# Fitting a minibinder to a DUF1569 protein

The surface in question belongs to a DUF1569 domain-containing protein from an Acidobacteriota bacterium. It is a stretch of helix and loop rich in aromatic, aliphatic and proline side chains, and a helical minibinder of 94 residues lies across it. Every structure and outcome here comes from computation, not from experiment.

Target sequence: MKSLFDKSSRESLIQRMQKLDAQTPPKWGKFNSGQMLAHLSDSLRMAQGKLSVAPRISPLRIWPINSLIIYWMPFPKGAPTAPELISRPAGSIDQERTDLAGLIDEFSTRSSQTDWPEHPAFGRLNAQDWSVLAYKHIDHHLTQFGV

Starting binder: SEARKQGLRDIIDVFIEFALGTIDEVIDLRDGELRRAKEGWIKDAKAYQAGAKTPELDQRDIDFLILVFEKKRDKTDNPKLKRVLEELIRELKQ

Here is the predicted structure of the unmutated complex.
């Protein structure tokens, strides 16, 4: 299973990030590449508890439906993004790439953590759930940019 | 019951929104009967989601979803996903 706790998975994501430049266009949606990297960084800050997103009440918040999505189903293209995760302007592509790589590395040190924040869409998640979801989210957006 | 009907609607809504393409992962669509069953299920599920009162998901539609979940349960190596799919299959079968 690919996850942010898996070293091979992280190395793959970082190599794919190196293929982006400021002019790489998305295959769908309205992000540019810097905005996309900033969004991913903010999602990892949310996983640290350093950024709050308003909870969404839906059946996605409870087992088994949340795990069905996390462990199997792809995210739909063009799914709406929470406004809290798109509110800051992006820096340079080099800075955003460096920042995201650092956040991925920091995430990888937390495999024994038990006090994870509640996910606004998917509810209570353990470390493994967060790590698989975070990989899936980063993979989704890199795919959005053809990398 | 109304609670069971709501649980089925939640599963259908999630499956339509997130996973229609994943049916192709586990069902061989070169089989014309399975392809037509998928097409019929999608039509009925979307009518149900849109609130159409006449067409309801019947047992054949539920059986197709069970088949999709059973195929994925048997294919996956992930024990967590196996448990999730077993619970969903149980709920769909009552």
């Amino acid at each position: 299973m690919k996850s942010l706790f898996d070293k091979s998975s992280r190395e793959s994501l970082i190599q794919r990030m190196q293929k982006l430049d400021a002019q790489t266009p998305p295959k769908w949606g309205k992000f540019n590449s810097g905005q996309m990297l900033a969004h991913l960084s903010d999602s990892l800050r949310m996983a640290q508890g350093k950024l709050s997103v308003a909870p969404r009440i839906s059946p996605l918040r409870i087992w088994p439906i949340n795990s069905l999505i996390i462990y199997w189903m792809p995210f739909p293209k063009g799914a709406p993004t929470a406004p809290e995760l798109i509110s800051r302007p992006a820096g340079s592509i080099d800075q955003e790439r460096t920042d995201l790589a650092g956040l991925i590395d920091e995430f990888s040190t937390r495999s024994s953590q038990t006090d994870w924040p509640e996910h606004p869409a998917f509810g209570r998640l353990n470390a493994q759930d967060w790590s698989v979801l975070a990989y899936k989210h980063i993979d989704h957006h890199l795919t959005q940019f053809g990398v | 019951s109304e609670a069971r009907k709501q649980g089925l609607r939640d599963i259908i809504d999630v499956f339509i929104e997130f996973a229609l393409g994943t049916i192709d992962e586990v069902i061989d669509l070169r089989d014309g009967e399975l392809r037509r069953a998928k097409e019929g299920w999608i039509k009925d599920a979307k009518a149900y989601q849109a609130g159409a009162k006449t067409p309801e998901l019947d047992q054949r539609d539920i059986d197709f979803l069970i088949l999709v979940f059973e195929k994925k349960r048997d294919k996956t190596d992930n024990p967590k996903l196996k448990r999730v799919l077993e619970e969903l299959i149980r709920e769909l079968k009552q």

Each candidate is made by editing the incumbent, the best design so far, and is compared with it. Edits always name binder residues.

## Helices 1 and 4 of the binder

What is the predicted verdict on F15Q: tighter, looser, or the same binding?

Result: Much looser. In the starting design, F15 on helix 1 rests against the target's M73. With glutamine there, the model finds no reliable placement for the binder. Methionine sits well against an aromatic ring, and a polar amide is probably a poor substitute. The starting design remains the incumbent.

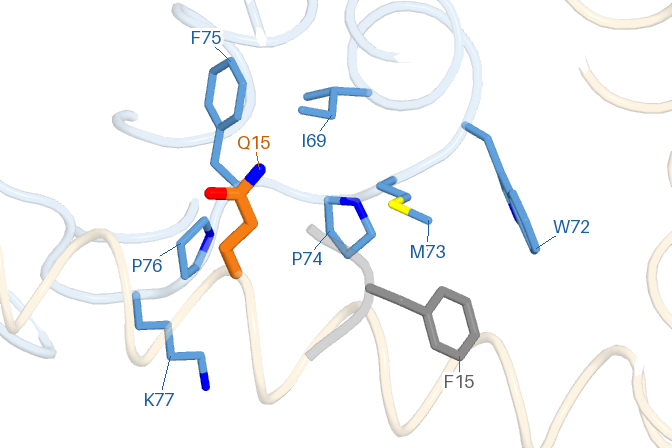
F15Q laid onto the earlier design's pose near target M73, with the old side chain gray, the new one orange and target residues blue. Only one of the repeated predictions is pictured each time, with dashes for its possible hydrogen bonds; some don't hold up in repeat predictions, and the text doesn't count them.

Does V14L represent an improvement in predicted binding?

Result: No, a large regression. V14, also on helix 1, nestles among the target's L60, I65 and I69. Leucine is just as nonpolar, yet the complex becomes uncertain. Its extra length may not fit the space, and the edit is dropped.

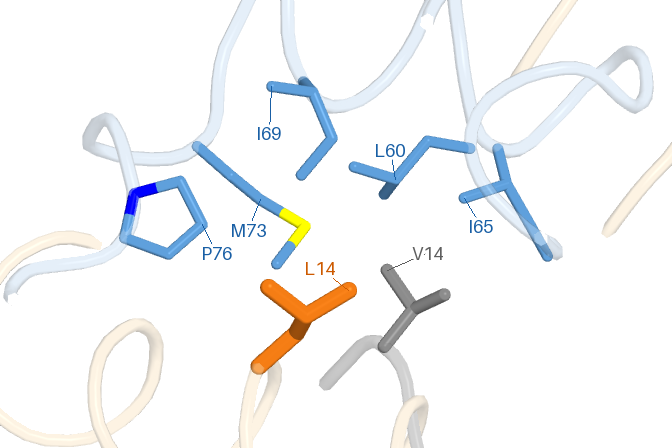
V14L beside target L60, I65 and I69.

How does L81M stack up against the incumbent on predicted binding?

Result: Behind it, so the leucine stays. Position 81 on helix 4 touches the target's Y71 and W72 with either side chain, and the binder's V84 even gains a contact with target S67. These contacts do not explain the decline, though branched leucine may fit the rings more snugly than flexible methionine.

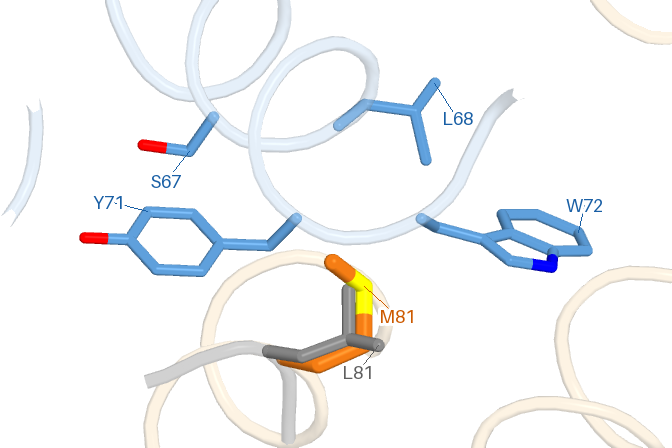
L81M with target Y71 and W72, along with S67 and L68.

Does F18S cost us anything in predicted binding?

Result: Yes, a great deal is lost. The F18 ring on helix 1 spans the target's L60, I69, M73, F75 and P76. Serine is small and polar, so it presumably leaves that greasy hollow unfilled. No dependable pose emerges, and phenylalanine is retained.

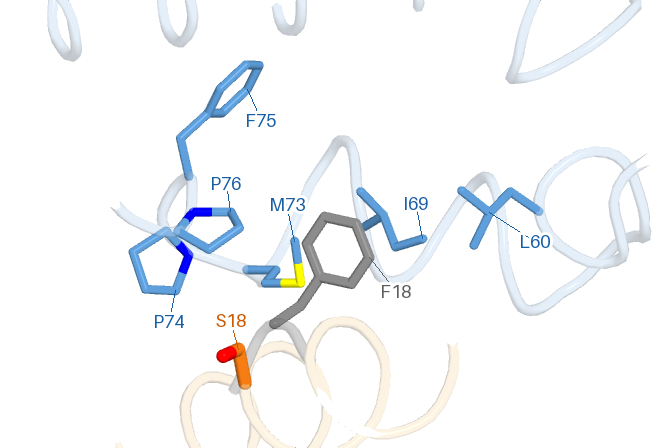
F18S amid target L60, I69, M73, F75 and P76.

With V14M, is the binder predicted to become less sticky toward the target?

Result: Yes, far less sticky. Methionine could in principle bend into valine's place among target L60, I65 and I69, but the binder again fails to settle convincingly. Two longer nonpolar side chains have now fared badly, which suggests that this site calls for a compact one. Valine stays.

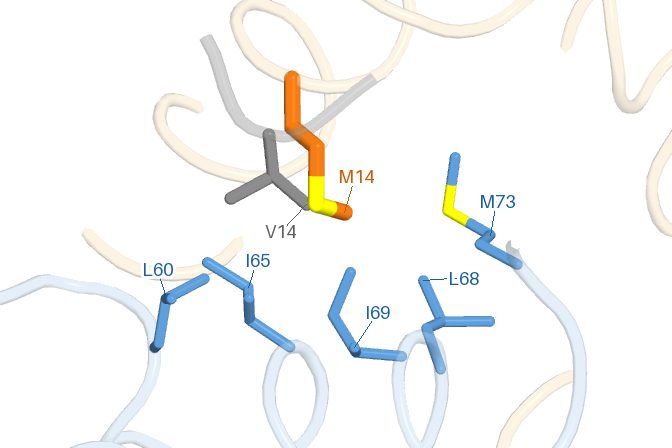
V14M near target L60, I65 and I69.

Is E87M predicted to gain or lose affinity for the target?

Result: It loses heavily and is set aside. E87 on helix 4 lies against the target's W63, whereas the methionine variant has no trustworthy pose. Methionine is normally a reasonable neighbour for tryptophan, so the contact offers no clear explanation.

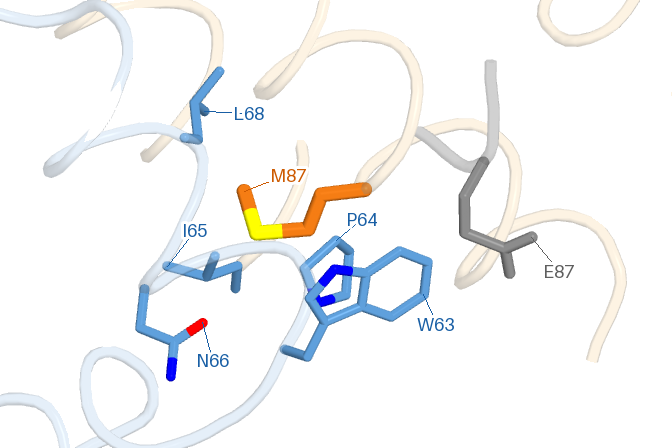
E87M laid onto the earlier design's pose, near target W63 and P64.

What is the predicted verdict on R83N: tighter, looser, or the same?

Result: Far looser. R83 on helix 4 only grazes the target's W63, yet with asparagine the binder's placement becomes doubtful. So light a contact hardly accounts for this. Asparagine is less suited to helices than arginine, so the cause may lie within the binder. The starting design is still the incumbent.

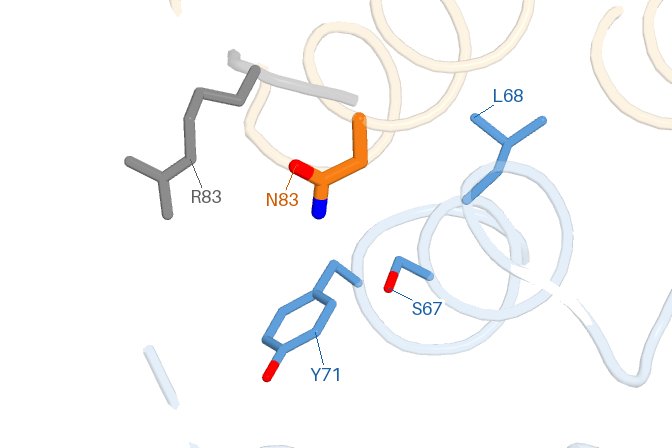
R83N laid onto the earlier design's pose, with target S67, L68 and Y71.

## The rim of the interface

Do K80Y and V84T together improve predicted binding?

Result: Yes, an improvement, and both edits are carried forward. On helix 4, K80 lies against target Y71 and forms a salt bridge with target D129. Tyrosine gives up the bridge, keeps Y71 and reaches the target's M1 and Q128, while the binder's N78 lets go of M1.

At position 84, valine touches target W63, P64 and L68; threonine trades W63 for S67. A broad ring may cover the rim better, and threonine's hydroxyl may suit a serine neighbour, but neither edit can be credited alone.

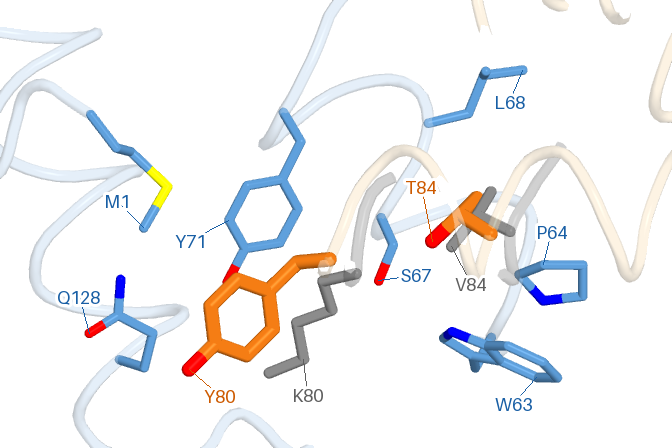
K80Y and V84T with target M1, W63, P64, S67, L68, Y71 and Q128.

How does G7R compare with the incumbent on predicted binding?

Result: Ahead of it, so this candidate takes over. G7 on helix 1 has no lasting contact with the target, while arginine reaches the target's I65. Its long aliphatic stem can cover nonpolar surface and leave the charged tip in water. Replacing glycine may also steady the helix.

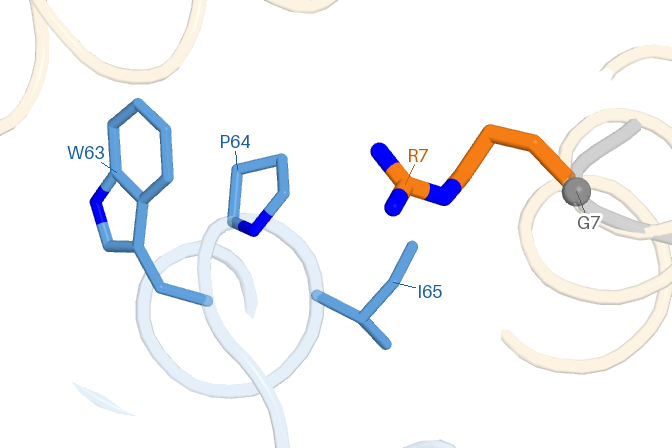
G7R beside target W63, P64 and I65.

Does T22N cost anything in predicted binding?

Result: No, it gains, and the edit joins the incumbent. T22, in the loop after helix 1, touches the target's W72 and P74. Asparagine keeps only P74, and the binder's E25 now leans on that proline too. Asparagine adapts well to turns, so the benefit may come from the way the loop sits.

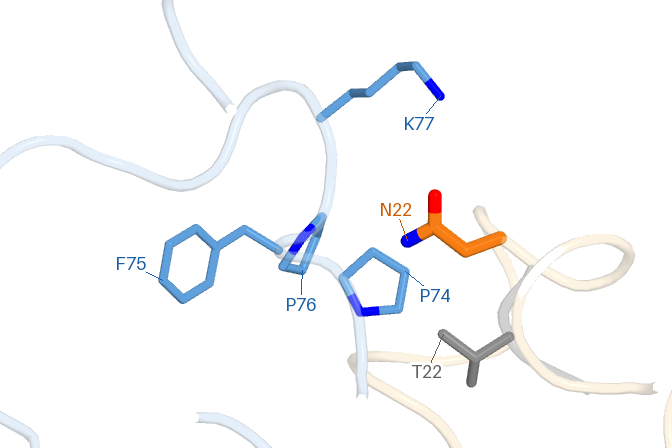
T22N near target P74, F75, P76 and K77, with the old binder laid onto the new pose.

## Helix 3 and the end of helix 4

With L65M, is the binder expected to become less sticky?

Result: Yes, less sticky, and the edit is dropped. Neither leucine nor methionine at this helix 3 position makes steady contact with the target, but the binder's V26 slips off target P74. The effect is probably indirect, perhaps through a shift in the binder's own packing.

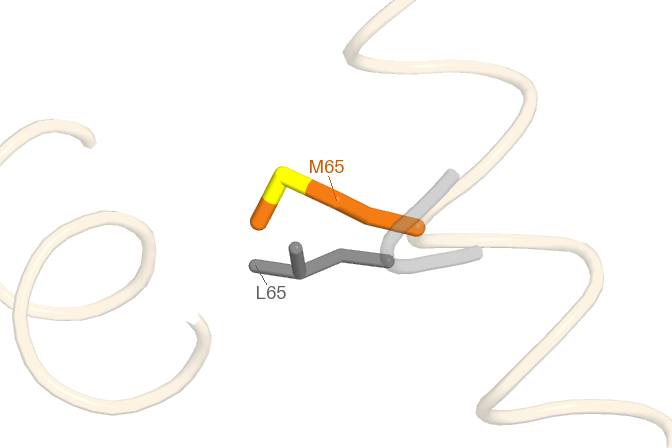
L65M, with no target residue close enough to be drawn.

Is the pair F69L and L88N predicted to gain or lose affinity?

Result: It loses a great deal, and neither edit is kept. F69 on helix 3 meets the target's L68 and W72, while the smaller leucine reaches only W72. On helix 4, asparagine preserves L88's contacts with target P64 and L68 and adds a hydrogen bond to the P64 backbone. Elsewhere, binder V26 loses target P74, and binder T84 loses target P64.

The new hydrogen bond apparently cannot make up for thinner nonpolar packing, although the blame cannot be divided between the edits.

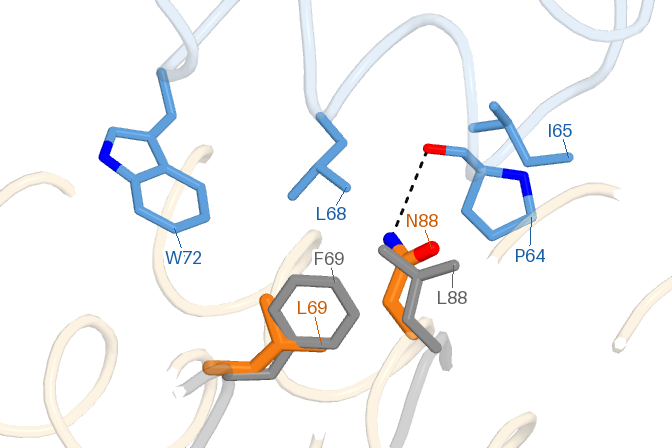
F69L and L88N with target P64, I65, L68 and W72.

What is the predicted verdict on L88F: tighter, looser, or the same?

Result: Looser, so leucine stays. Phenylalanine keeps the target's P64 and L68 and adds I65, but the binder's V14 loses its contact with target I69. The bulkier ring may nudge helix 1 out of place, winning a local contact at the expense of the overall fit.

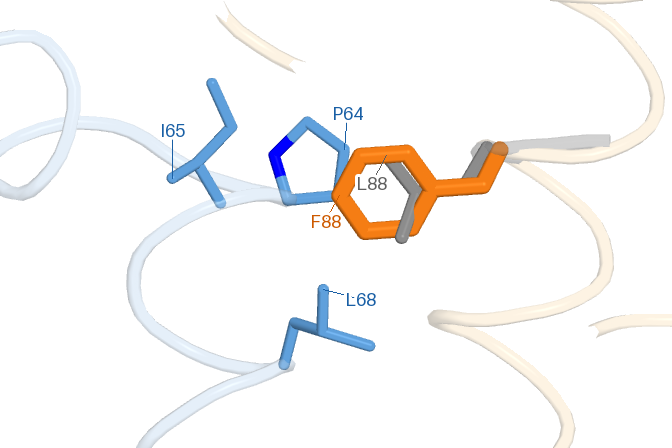
L88F against target P64, I65 and L68.

Does V68A represent an improvement in predicted binding?

Result: No; binding is about the same, and the incumbent stands. Both valine and alanine at this helix 3 position merely brush the target's W72. The binder's E25 loses its contact with target P74 at no evident cost. Position 68 seems to contribute little through its size.

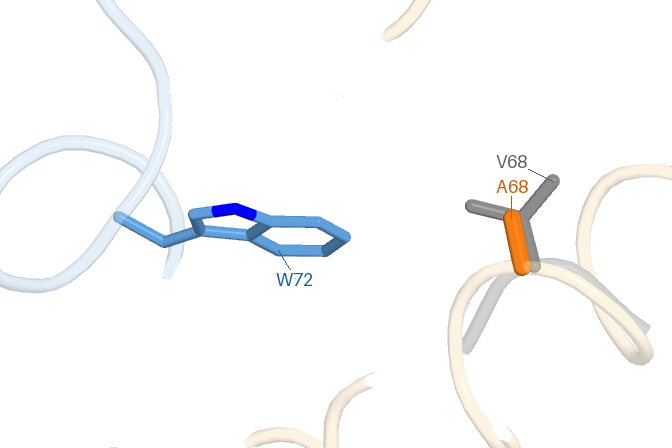
V68A near target W72.

## Around the target's aromatic side chains

How does F18W stack up against the incumbent on predicted binding?

Result: Behind it. Tryptophan retains the target's I69, M73, F75 and P76 and extends to P74 and F122, but loses L60. The larger ring system appears to sit differently in the hollow. Taken with the serine candidate, this suggests that phenylalanine is close to the size the site accepts, and it stays.

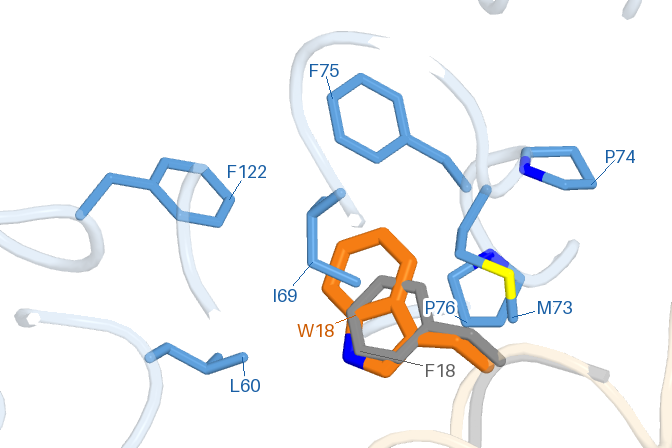
F18W among target L60, I69, M73, P74, F75, P76 and F122.

Does E87M, now made on the current incumbent, cost anything in predicted binding?

Result: No cost; binding roughly holds, but without a gain the edit is not adopted. Glutamate and methionine both rest on the target's W63 and P64, so the charge seems dispensable here. The same edit fares far worse in the starting design. The edits adopted since may make the pose more tolerant, a reminder that an outcome depends on the rest of the binder.

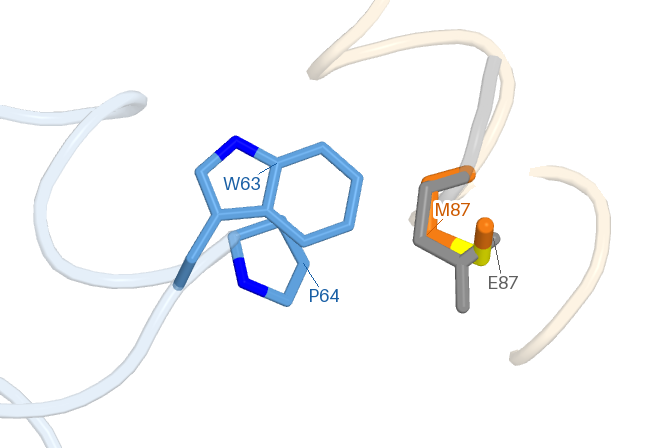
E87M beside target W63 and P64.

With L85E, is the binder predicted to become less sticky?

Result: Yes, less sticky, and leucine is kept. L85 on helix 4 presses against the target's W72, while glutamate makes no lasting target contact. Binder E25 also loses target P74, and binder Y80 loses target M1 and Q128. A carboxylate is probably costly to bury beside the tryptophan, and the disturbance seems to spread.

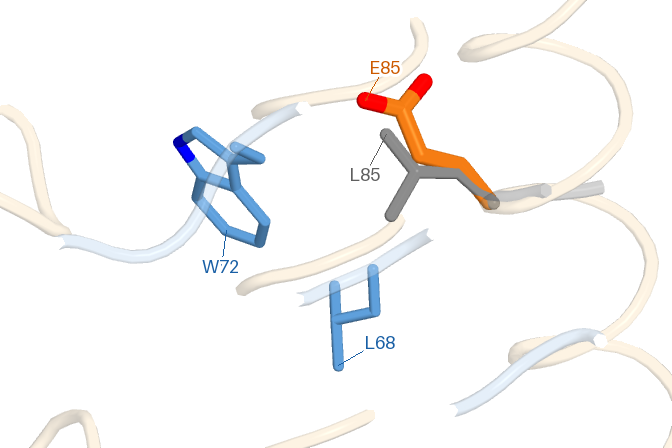
L85E near target L68 and W72.

## The interface as a whole

The best design carries G7R, T22N, K80Y and V84T, and it is predicted to bind far better than the start. Its interface is modelled with confidence, and in this final model the binder's R7 donates a hydrogen bond to the backbone of target W63.

Final binder: SEARKQRLRDIIDVFIEFALGNIDEVIDLRDGELRRAKEGWIKDAKAYQAGAKTPELDQRDIDFLILVFEKKRDKTDNPYLKRTLEELIRELKQ

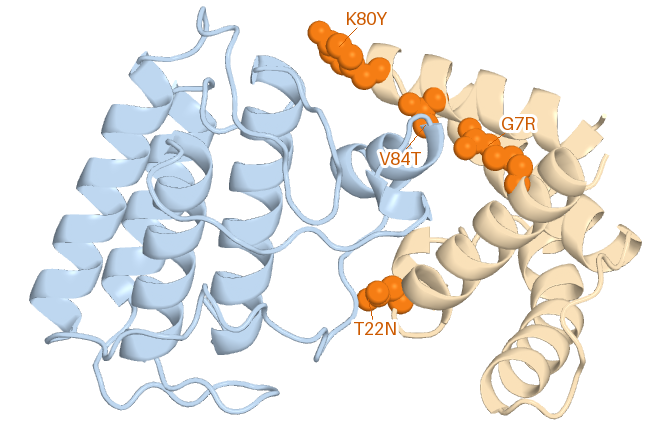
The whole final complex, with the target pale blue, the binder pale orange and the side chains that differ from the start as orange spheres.

The predictions favor a closely fitted nonpolar centre. On binder helix 1, that means compact valine at 14 among target L60, I65 and I69, phenylalanine at 15 against target M73, and phenylalanine at 18 in the hollow running from target L60 to P76. On helix 4, they favor leucines at 81 and 85 against target W72, and at 88 against target P64 and L68. Binder F69 also covers W72, though it is changed only as part of a pair.

The predicted gains come around that centre: arginine at 7, asparagine at 22, and tyrosine at 80 together with threonine at 84. Binder positions 68 and 87 tolerate the replacements tried in the improved design.

The predictions argue against polar or charged side chains at binder positions 15, 18 and 85, and against larger ones at 14, 18 and 88, even when they add contacts. They also favor keeping the binder's L65 and R83, which have little or no contact with the target but may support the shape that fits it.